Scientist: The target is YigI, a medium/long-chain acyl-CoA thioesterase from Gammaproteobacteria: MSKLASLGYTLCEDMQGFSAIAGPYYEKTELGVVTRALEITEQHLNPQGVVHGGVSLAMMDFVIYRAIGDELTHDKQFATIQLNTNFLAAVKLGDVVYGRGRIQRSTRSVIFAEGELYTETRSTMQGTGIWKVLGSK

The starting binder is a nanobody: EVQLVESGGGLVQAGGSLRLSCAASGFTHPVVVSGWYRQAPGKQRVVVASIDNGGTTNYPDSVKGRFTISRDNAKNTVYLQMNSLKPEDTAVYYCAKLTIRGVRARFHWGQGTQVTVSS

Predicted complex (target, then binder):
């Protein structure tokens, strides 16, 4: 049983392909606000036993993408144009990393959004980016 | 230090009413949503009422029309009026408040107050 399941998190929908490999990601809704989460296991580590930076990047992209869907619609696809991040603190084996995103500005064709990854005690990554609105899924 | 203190629980006969109060202190960021959750024995904690900054309220069908959330901002207190109580409403009731700073959400709980509805 995963640590996240015992905390009331459930597996995100469509956890297939790369998202299942880089994740798996979980989510929980409280008072209308969705938080996503990842438990760090050995598969996420580099050879030095530290979380691979790509794991955090993949999670940031996922978290913001899902937040765009939460605020607008899950019936359309969005493609990442740009994602800029700052690595703020190390993440270790056994950590639970939480993530939230929000739309900064939405237009018909592009979406500006931001996100944050954090543990119980500190922020681990800040991100901003641009997504292109595609058609229906 | 954030503190949420519930009161007003107790034993009541089916069909009766109770009003729960949640006194809040110690918040350093604005509360954006307040709510009430309940947890019956052996069950998951579930939301029964919420109210946002604009005064918009939400209720699940199981309590809609019977439960009313309200607030008194001058007293930093949120209330849950529970009418037409049923034995299935028996649970520990928790006050909950959500603060947001940037994109990070923080969820704050009270310690809970027992409500028992006898048939």
């Amino acid at each position: 049983m995963s640590k996240l399941a015992s905390l009331g998190y459930t597996l995100c929908e469509d956890m297939q392909g790369f998202s299942a490999i880089a994740g798996p990601y979980y989510e929980k809704t409280e008072l209308g606000v969705v938080t996503r989460a990842l438990e760090i296991t050995e598969q996420h580590l580099n050879p030095q036993g530290v979380v691979h930076g790509g794991v955090s990047l993949a999670m940031m992209d996922f978290v913001i993408y899902r937040a765009i869907g939460d605020e607008l619609t899950h019936d359309k696809q969005f493609a990442t144009i740009q994602l800029n991040t700052n690595f703020l603190a190390a993440v270790k084996l056994g950590d639970v990393v939480y993530g939230r995103g929000r739309i900064q500005r939405s237009t018909r064709s592009v979406i500006f959004a931001e996100g944050e990854l954090y543990t119980e005690t500190r922020s681990t990554m800040q991100g901003t980016g641009i997504w292109k609105v595609l058609g229906s899924k | 230090e954030v503190q949420l203190v519930e009161s007003g629980g107790g034993l009541v006969q089916a069909g009766g009413s109770l009003r729960l109060s949640c006194a809040a202190s110690g918040f350093t960021h604005p509360v954006v949503v307040s709510g009430w959750y309940r947890q019956a024995p052996g069950k998951q904690r579930v939301v029964v009422a919420s109210i946002d900054n604009g005064g918009t309220t939400n209720y699940p069908d199981s309590v809609k029309g019977r439960f009313t959330i309200s607030r008194d901002n001058a007293k930093n207190t949120v209330y849950l009026q529970m009418n037409s109580l049923k034995p299935e409403d028996t649970a520990v009731y928790y006050c909950a408040k959500l603060t947001i700073r940037g994109v990070r959400a923080r969820f704050h709980w009270g310690q809970g107050t027992q409500v028992t509805v006898s048939s």

Where do they meet?

Colleague: Mostly along the target's strands. In one patch, binder V33 in CDR1 and framework Y37 rest against target loop residue L31, with Y37 hydrogen bonding to its backbone. From CDR3, L98 touches target V33, and F107 lies against target E30 and L31.

In the other patch, CDR3 residue V103 makes a backbone hydrogen bond to target R100 and sits against target R102, E114, G115 and E116. Binder R104 meets target Y118, and binder A105 meets target R100.

Numbering is sequential along each chain, not by an antibody scheme. All structures and outcomes here are computed, with no experimental confirmation. Each variant is compared with the parent, meaning the best design so far.

Scientist: What happens with A to Y at position 105, in CDR3?

Colleague: It ranks worse, so alanine stays. A105 fits against target R100, whereas the tyrosine variant has no reliable predicted placement. The ring may need more room than is available, but there are no trustworthy new contacts to check that against.

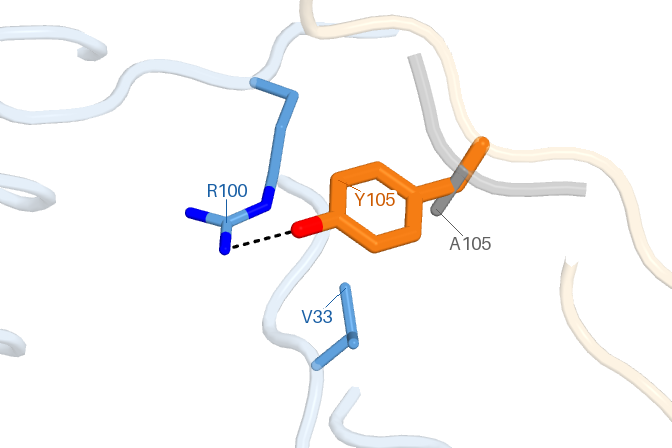
A to Y at position 105 near target V33 and R100, with the old side chain gray, the new one orange and target residues blue. Throughout, dashed lines are the polar contacts of just the one model drawn; the description keeps to bonds found in a majority of the models.

Scientist: And V to Y at position 103?

Colleague: That underperforms in silico, and the parent is kept. Valine lies against target R102 and E114 through E116 while its backbone bonds to R100. With tyrosine, the binding arrangement becomes uncertain, perhaps because a long, rigid aromatic group cannot fit while the backbone stays that close.

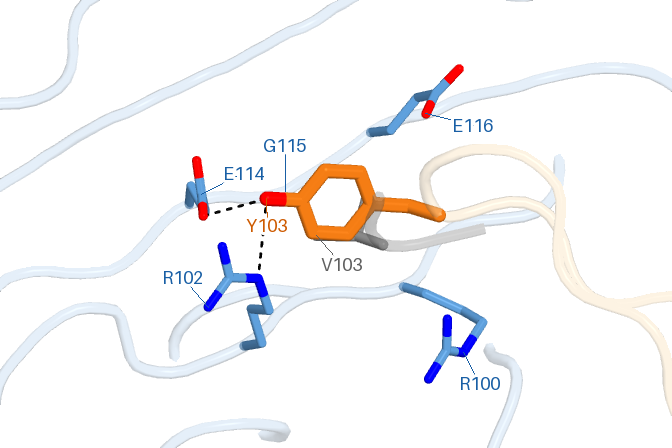
V to Y at position 103, with target R100, R102, E114, G115 and E116.

Scientist: How about V to L at position 103?

Colleague: It comes out far ahead in the prediction and becomes the parent. Leucine keeps valine's contacts, adds packing against target R100 and G101, and gains a backbone hydrogen bond to target E116. Binder R104 now reaches target E116 and R122, while binder A105 trades its R100 contact for a backbone hydrogen bond to target Y118. Leucine is one carbon longer and branches farther from the backbone, which probably helps it fill the space over the target's glycines and seat the loop.

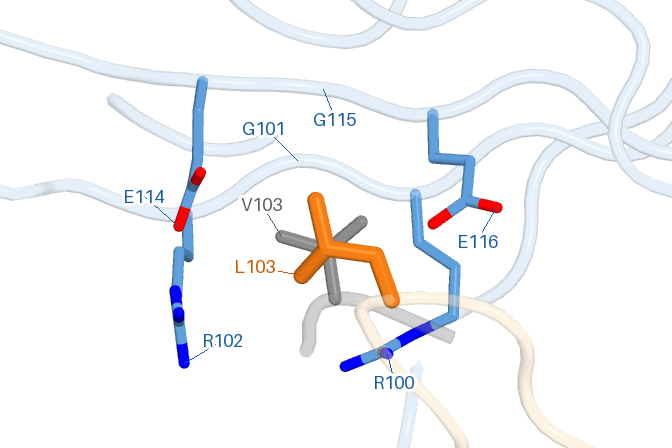
V to L at position 103, with target R100 through R102 and E114 through E116.

Scientist: Next door, what does R to F at position 104 do?

Colleague: It is expected to reduce affinity, so arginine remains. R104 lies along target E116, Y118, R122 and S123. Phenylalanine keeps Y118 and R122 and adds T121, but leaves E116 and S123. Binder Y37 and A105 also lose their hydrogen bonds, although binder R106 gains one to the backbone of target E120. A neutral ring may suit acidic E116 less well than arginine does.

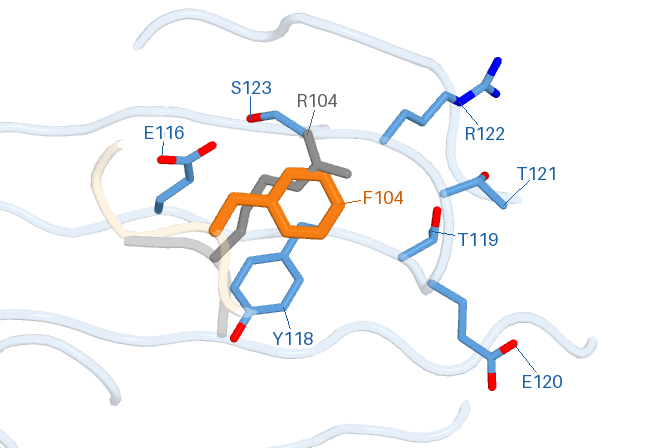
R to F at position 104, with target E116 and Y118 through S123.

Scientist: In CDR1, what about V to A at position 33?

Colleague: It ranks about level, and the parent keeps valine. Either side chain touches target L31, so the two extra methyl groups appear to contribute little. The hydrogen bond from binder Y37 to that residue's backbone disappears without an evident cost.

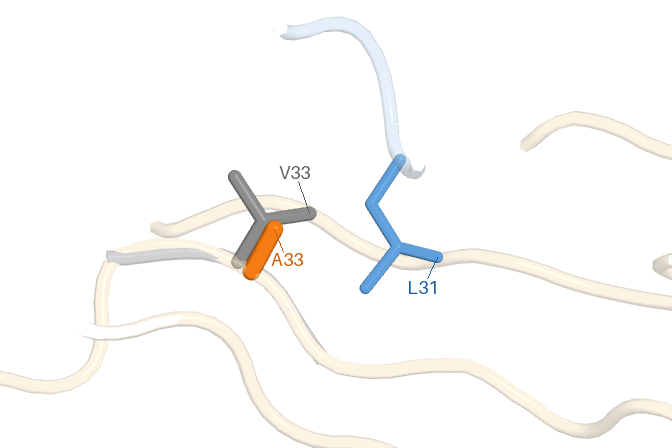
V to A at binder position 33, with target L31.

Scientist: How does L to R at position 103 fare?

Colleague: It ranks far worse, and leucine is retained. Leucine's two backbone hydrogen bonds and broad packing give way to a complex too uncertain to interpret. Arginine is long and would bring positive charge near target R100 and R102, so crowding and repulsion are both plausible, despite the nearby glutamates.

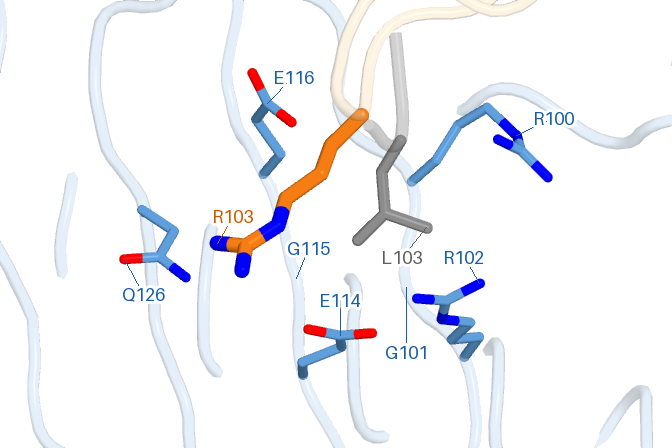
L to R at position 103, overlaid on the parent's pose, with target residues including R100, R102, E114 and E116.

Scientist: What about V to W at position 33?

Colleague: That falls far behind in the prediction and is dropped. Valine rests on target L31, but with tryptophan the nanobody cannot be placed with confidence. Since alanine is tolerated, the likely problem is excess bulk beside the target loop.

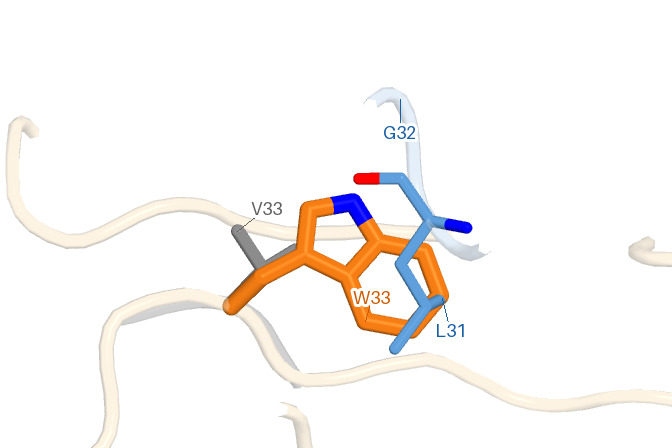
V to W at binder position 33, overlaid on the parent's pose, with target L31 and G32.

Scientist: Back in CDR3, what comes of L to I at position 98?

Colleague: It outperforms the parent in silico and is carried forward alongside L103. In the parent, leucine touches target E30 and V33; isoleucine holds both and adds L31. Binder A105 regains contact with target R100, while binder Y37 loses its hydrogen bond. The two side chains are equal in size, which suggests that branching nearer the backbone matches this patch better.

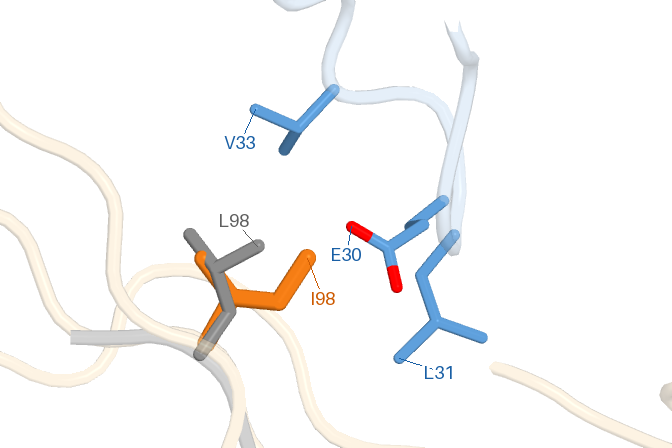
L to I at position 98, with target E30, L31 and V33.

Scientist: And F to W at position 107?

Colleague: The mutation is expected to reduce affinity sharply, so it is not kept. Phenylalanine spans target E30 and L31. Tryptophan stays against E30 and hydrogen bonds to it, but leaves L31. Binder V47 picks up L31, and binder I98 loses E30. The larger ring may disturb neighboring packing by more than a hydrogen bond can repay.

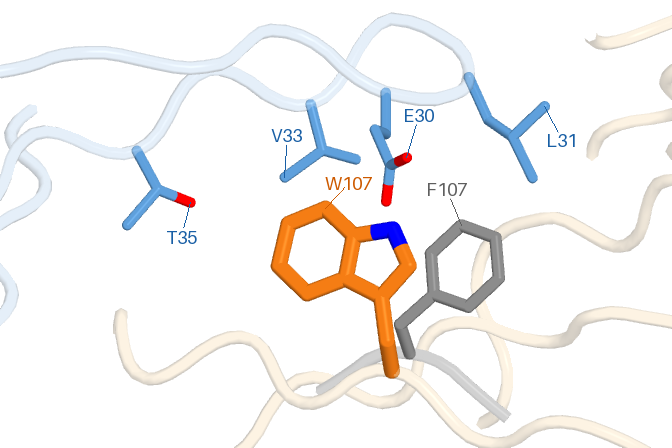
F to W at position 107, with target E30, L31, V33 and T35.

Scientist: What does I to F at position 98 give?

Colleague: A variant that ranks far worse, leaving isoleucine in place. Of target E30, L31 and V33, phenylalanine retains only V33. Farther off, binder R104 leaves target E116 and bonds to the backbones of E120 and T121, while binder A105 loses target R100. The flat ring seems to fit poorly and shift the rest of CDR3.

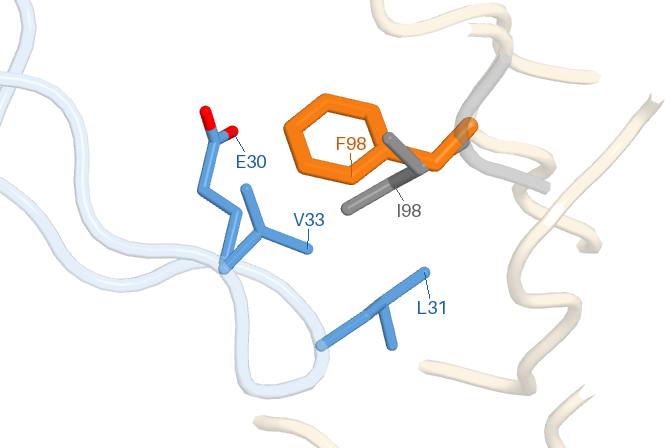
I to F at position 98, with target E30, L31 and V33.

Scientist: How does L to N at position 103 compare?

Colleague: It comes out behind in the prediction, so leucine stays. Asparagine preserves both backbone hydrogen bonds and adds a bond to target E114, yet loses packing against target G101, G115 and E116. Binder R104 also loses E116. With a side chain of similar size, that points to nonpolar packing mattering more here than an extra polar bond.

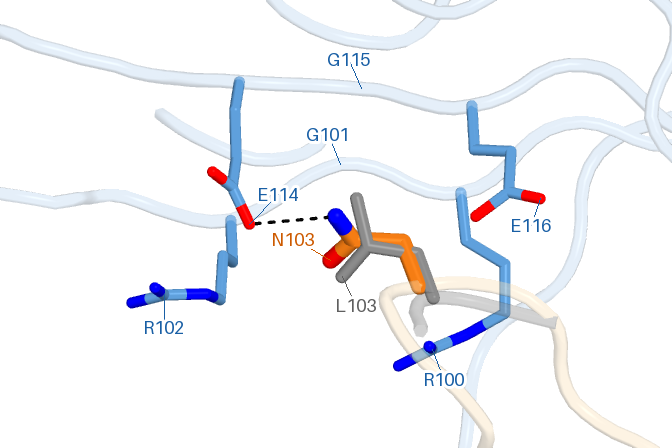
L to N at position 103, with target R100 through R102 and E114 through E116.

Scientist: What about R to Y at position 104?

Colleague: It underperforms by a wide margin in silico, and arginine is kept. Tyrosine still contacts target Y118 and R122 and forms hydrogen bonds to the backbones of T119, E120 and R122, but it gives up E116. Binder A105 loses target R100, while binder I100 gains target V33. As with phenylalanine, losing a positive charge beside E116 may matter, though the contacts do not explain why this penalty is larger.

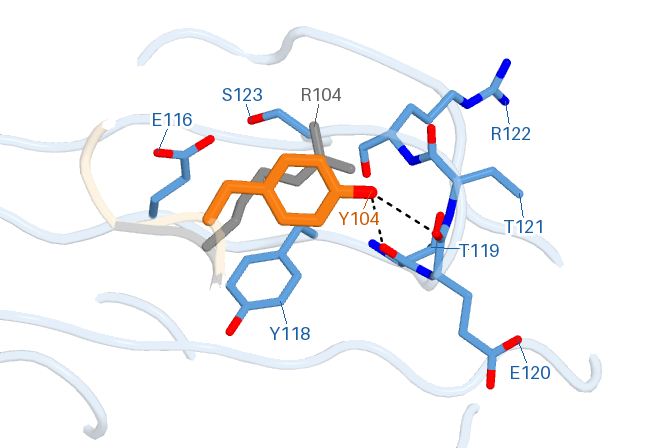
R to Y at position 104, with target E116 and Y118 through S123.

Scientist: And R to Q at position 101, also in CDR3?

Colleague: Predicted affinity is essentially unchanged, and so the parent stands. Both side chains only graze target E116. Binder R104 gains a salt bridge to that glutamate, with no net benefit. The charge at 101 appears dispensable.

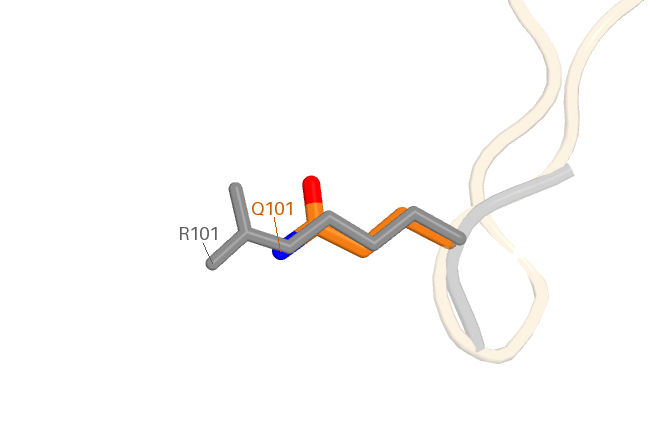
R to Q at position 101, with no target residue close enough to be drawn.

Scientist: What happens with I to R at position 100?

Colleague: It ranks worse and is set aside. Binder I100 only brushes target R100, and the mutation puts two positive charges close together. Repulsion is the likely cost, so even a position with little contact can matter.

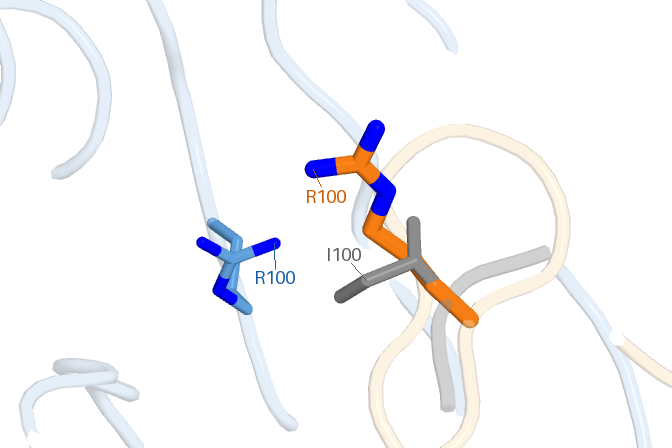
I to R at binder position 100, with target R100.

Scientist: How about F to I at position 107?

Colleague: It is expected to enhance affinity, and this variant becomes the parent. Isoleucine keeps target E30 and lets go of L31. Meanwhile, binder Y37 recovers its hydrogen bond to the L31 backbone, and binder R104 forms a salt bridge with target E116. A smaller side chain may let the whole interface settle. Neither bond clearly explains the gain alone, since each also changes in a variant that ranks level with its parent.

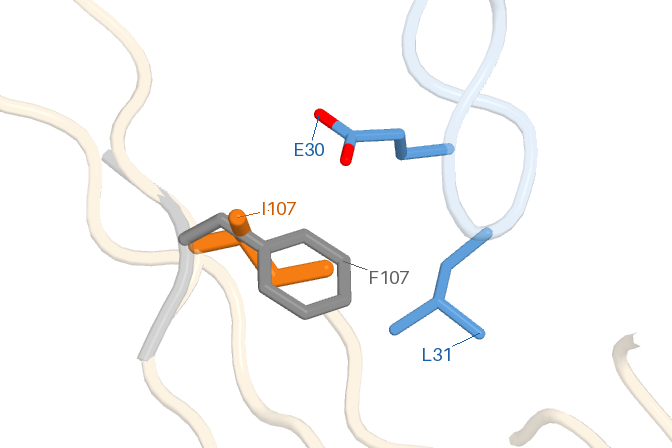
F to I at position 107, with target E30 and L31.

Scientist: What does R to L at position 104 do?

Colleague: It comes out behind in the prediction, so arginine stays. R104 lies against target E116, Y118 and S123 and pairs with the charge of E116. Leucine retains only Y118, though binder L103 gains target G101. Leucine probably lacks both the reach and the charge this position favors.

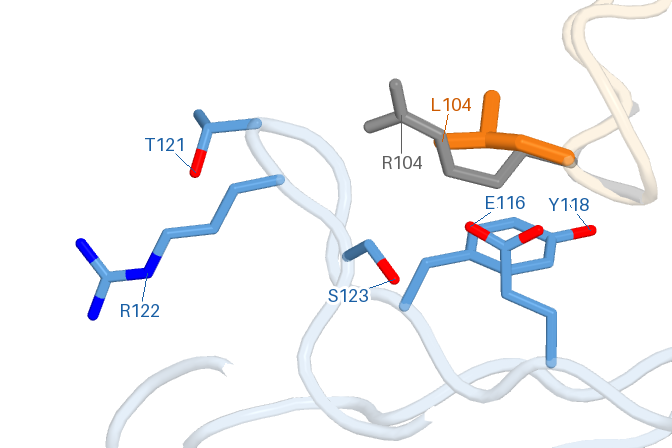
R to L at position 104, with target E116, Y118, T121, R122 and S123.

Scientist: Which design ranks best overall?

Colleague: The one combining L to I at position 98, V to L at position 103 and F to I at position 107. It ranks far better than the start, and its interface is predicted with confidence. Its sequence is: EVQLVESGGGLVQAGGSLRLSCAASGFTHPVVVSGWYRQAPGKQRVVVASIDNGGTTNYPDSVKGRFTISRDNAKNTVYLQMNSLKPEDTAVYYCAKITIRGLRARIHWGQGTQVTVSS

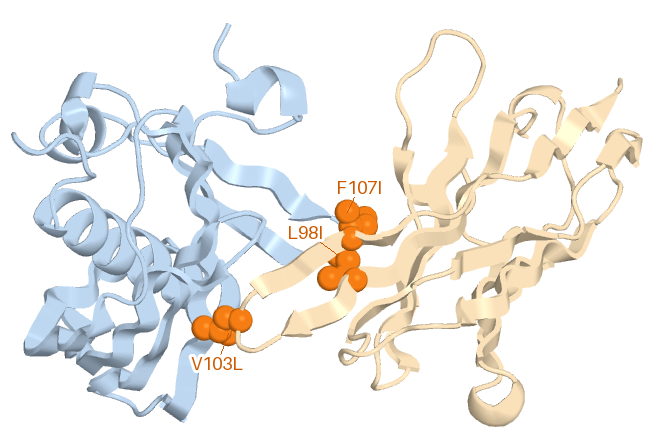
The whole final complex, with the target pale blue, the binder pale orange and side chains that differ from the start as orange spheres.

Scientist: So what does this target want from a binder?

Colleague: The predictions favor an interface carried by CDR3, with medium-sized aliphatic side chains at three positions. Leucine at 103 packs among target R100, R102 and E114 through E116, held by two backbone hydrogen bonds. Isoleucine at 98 covers target E30, L31 and V33, and isoleucine at 107 sits against E30. They also favor arginine at 104, bridging target E116 and Y118; every replacement loses E116 and ranks lower. Alanine suits 105, while valine or alanine serves at binder 33, sharing target L31 with binder Y37.

The predictions disfavor the aromatic substitutions at binder 33, 98, 103, 104 and 105, tryptophan at 107, asparagine at 103, and arginine at 100 or 103, near target R100. Added hydrogen bonds do not rescue variants that give up the favored packing.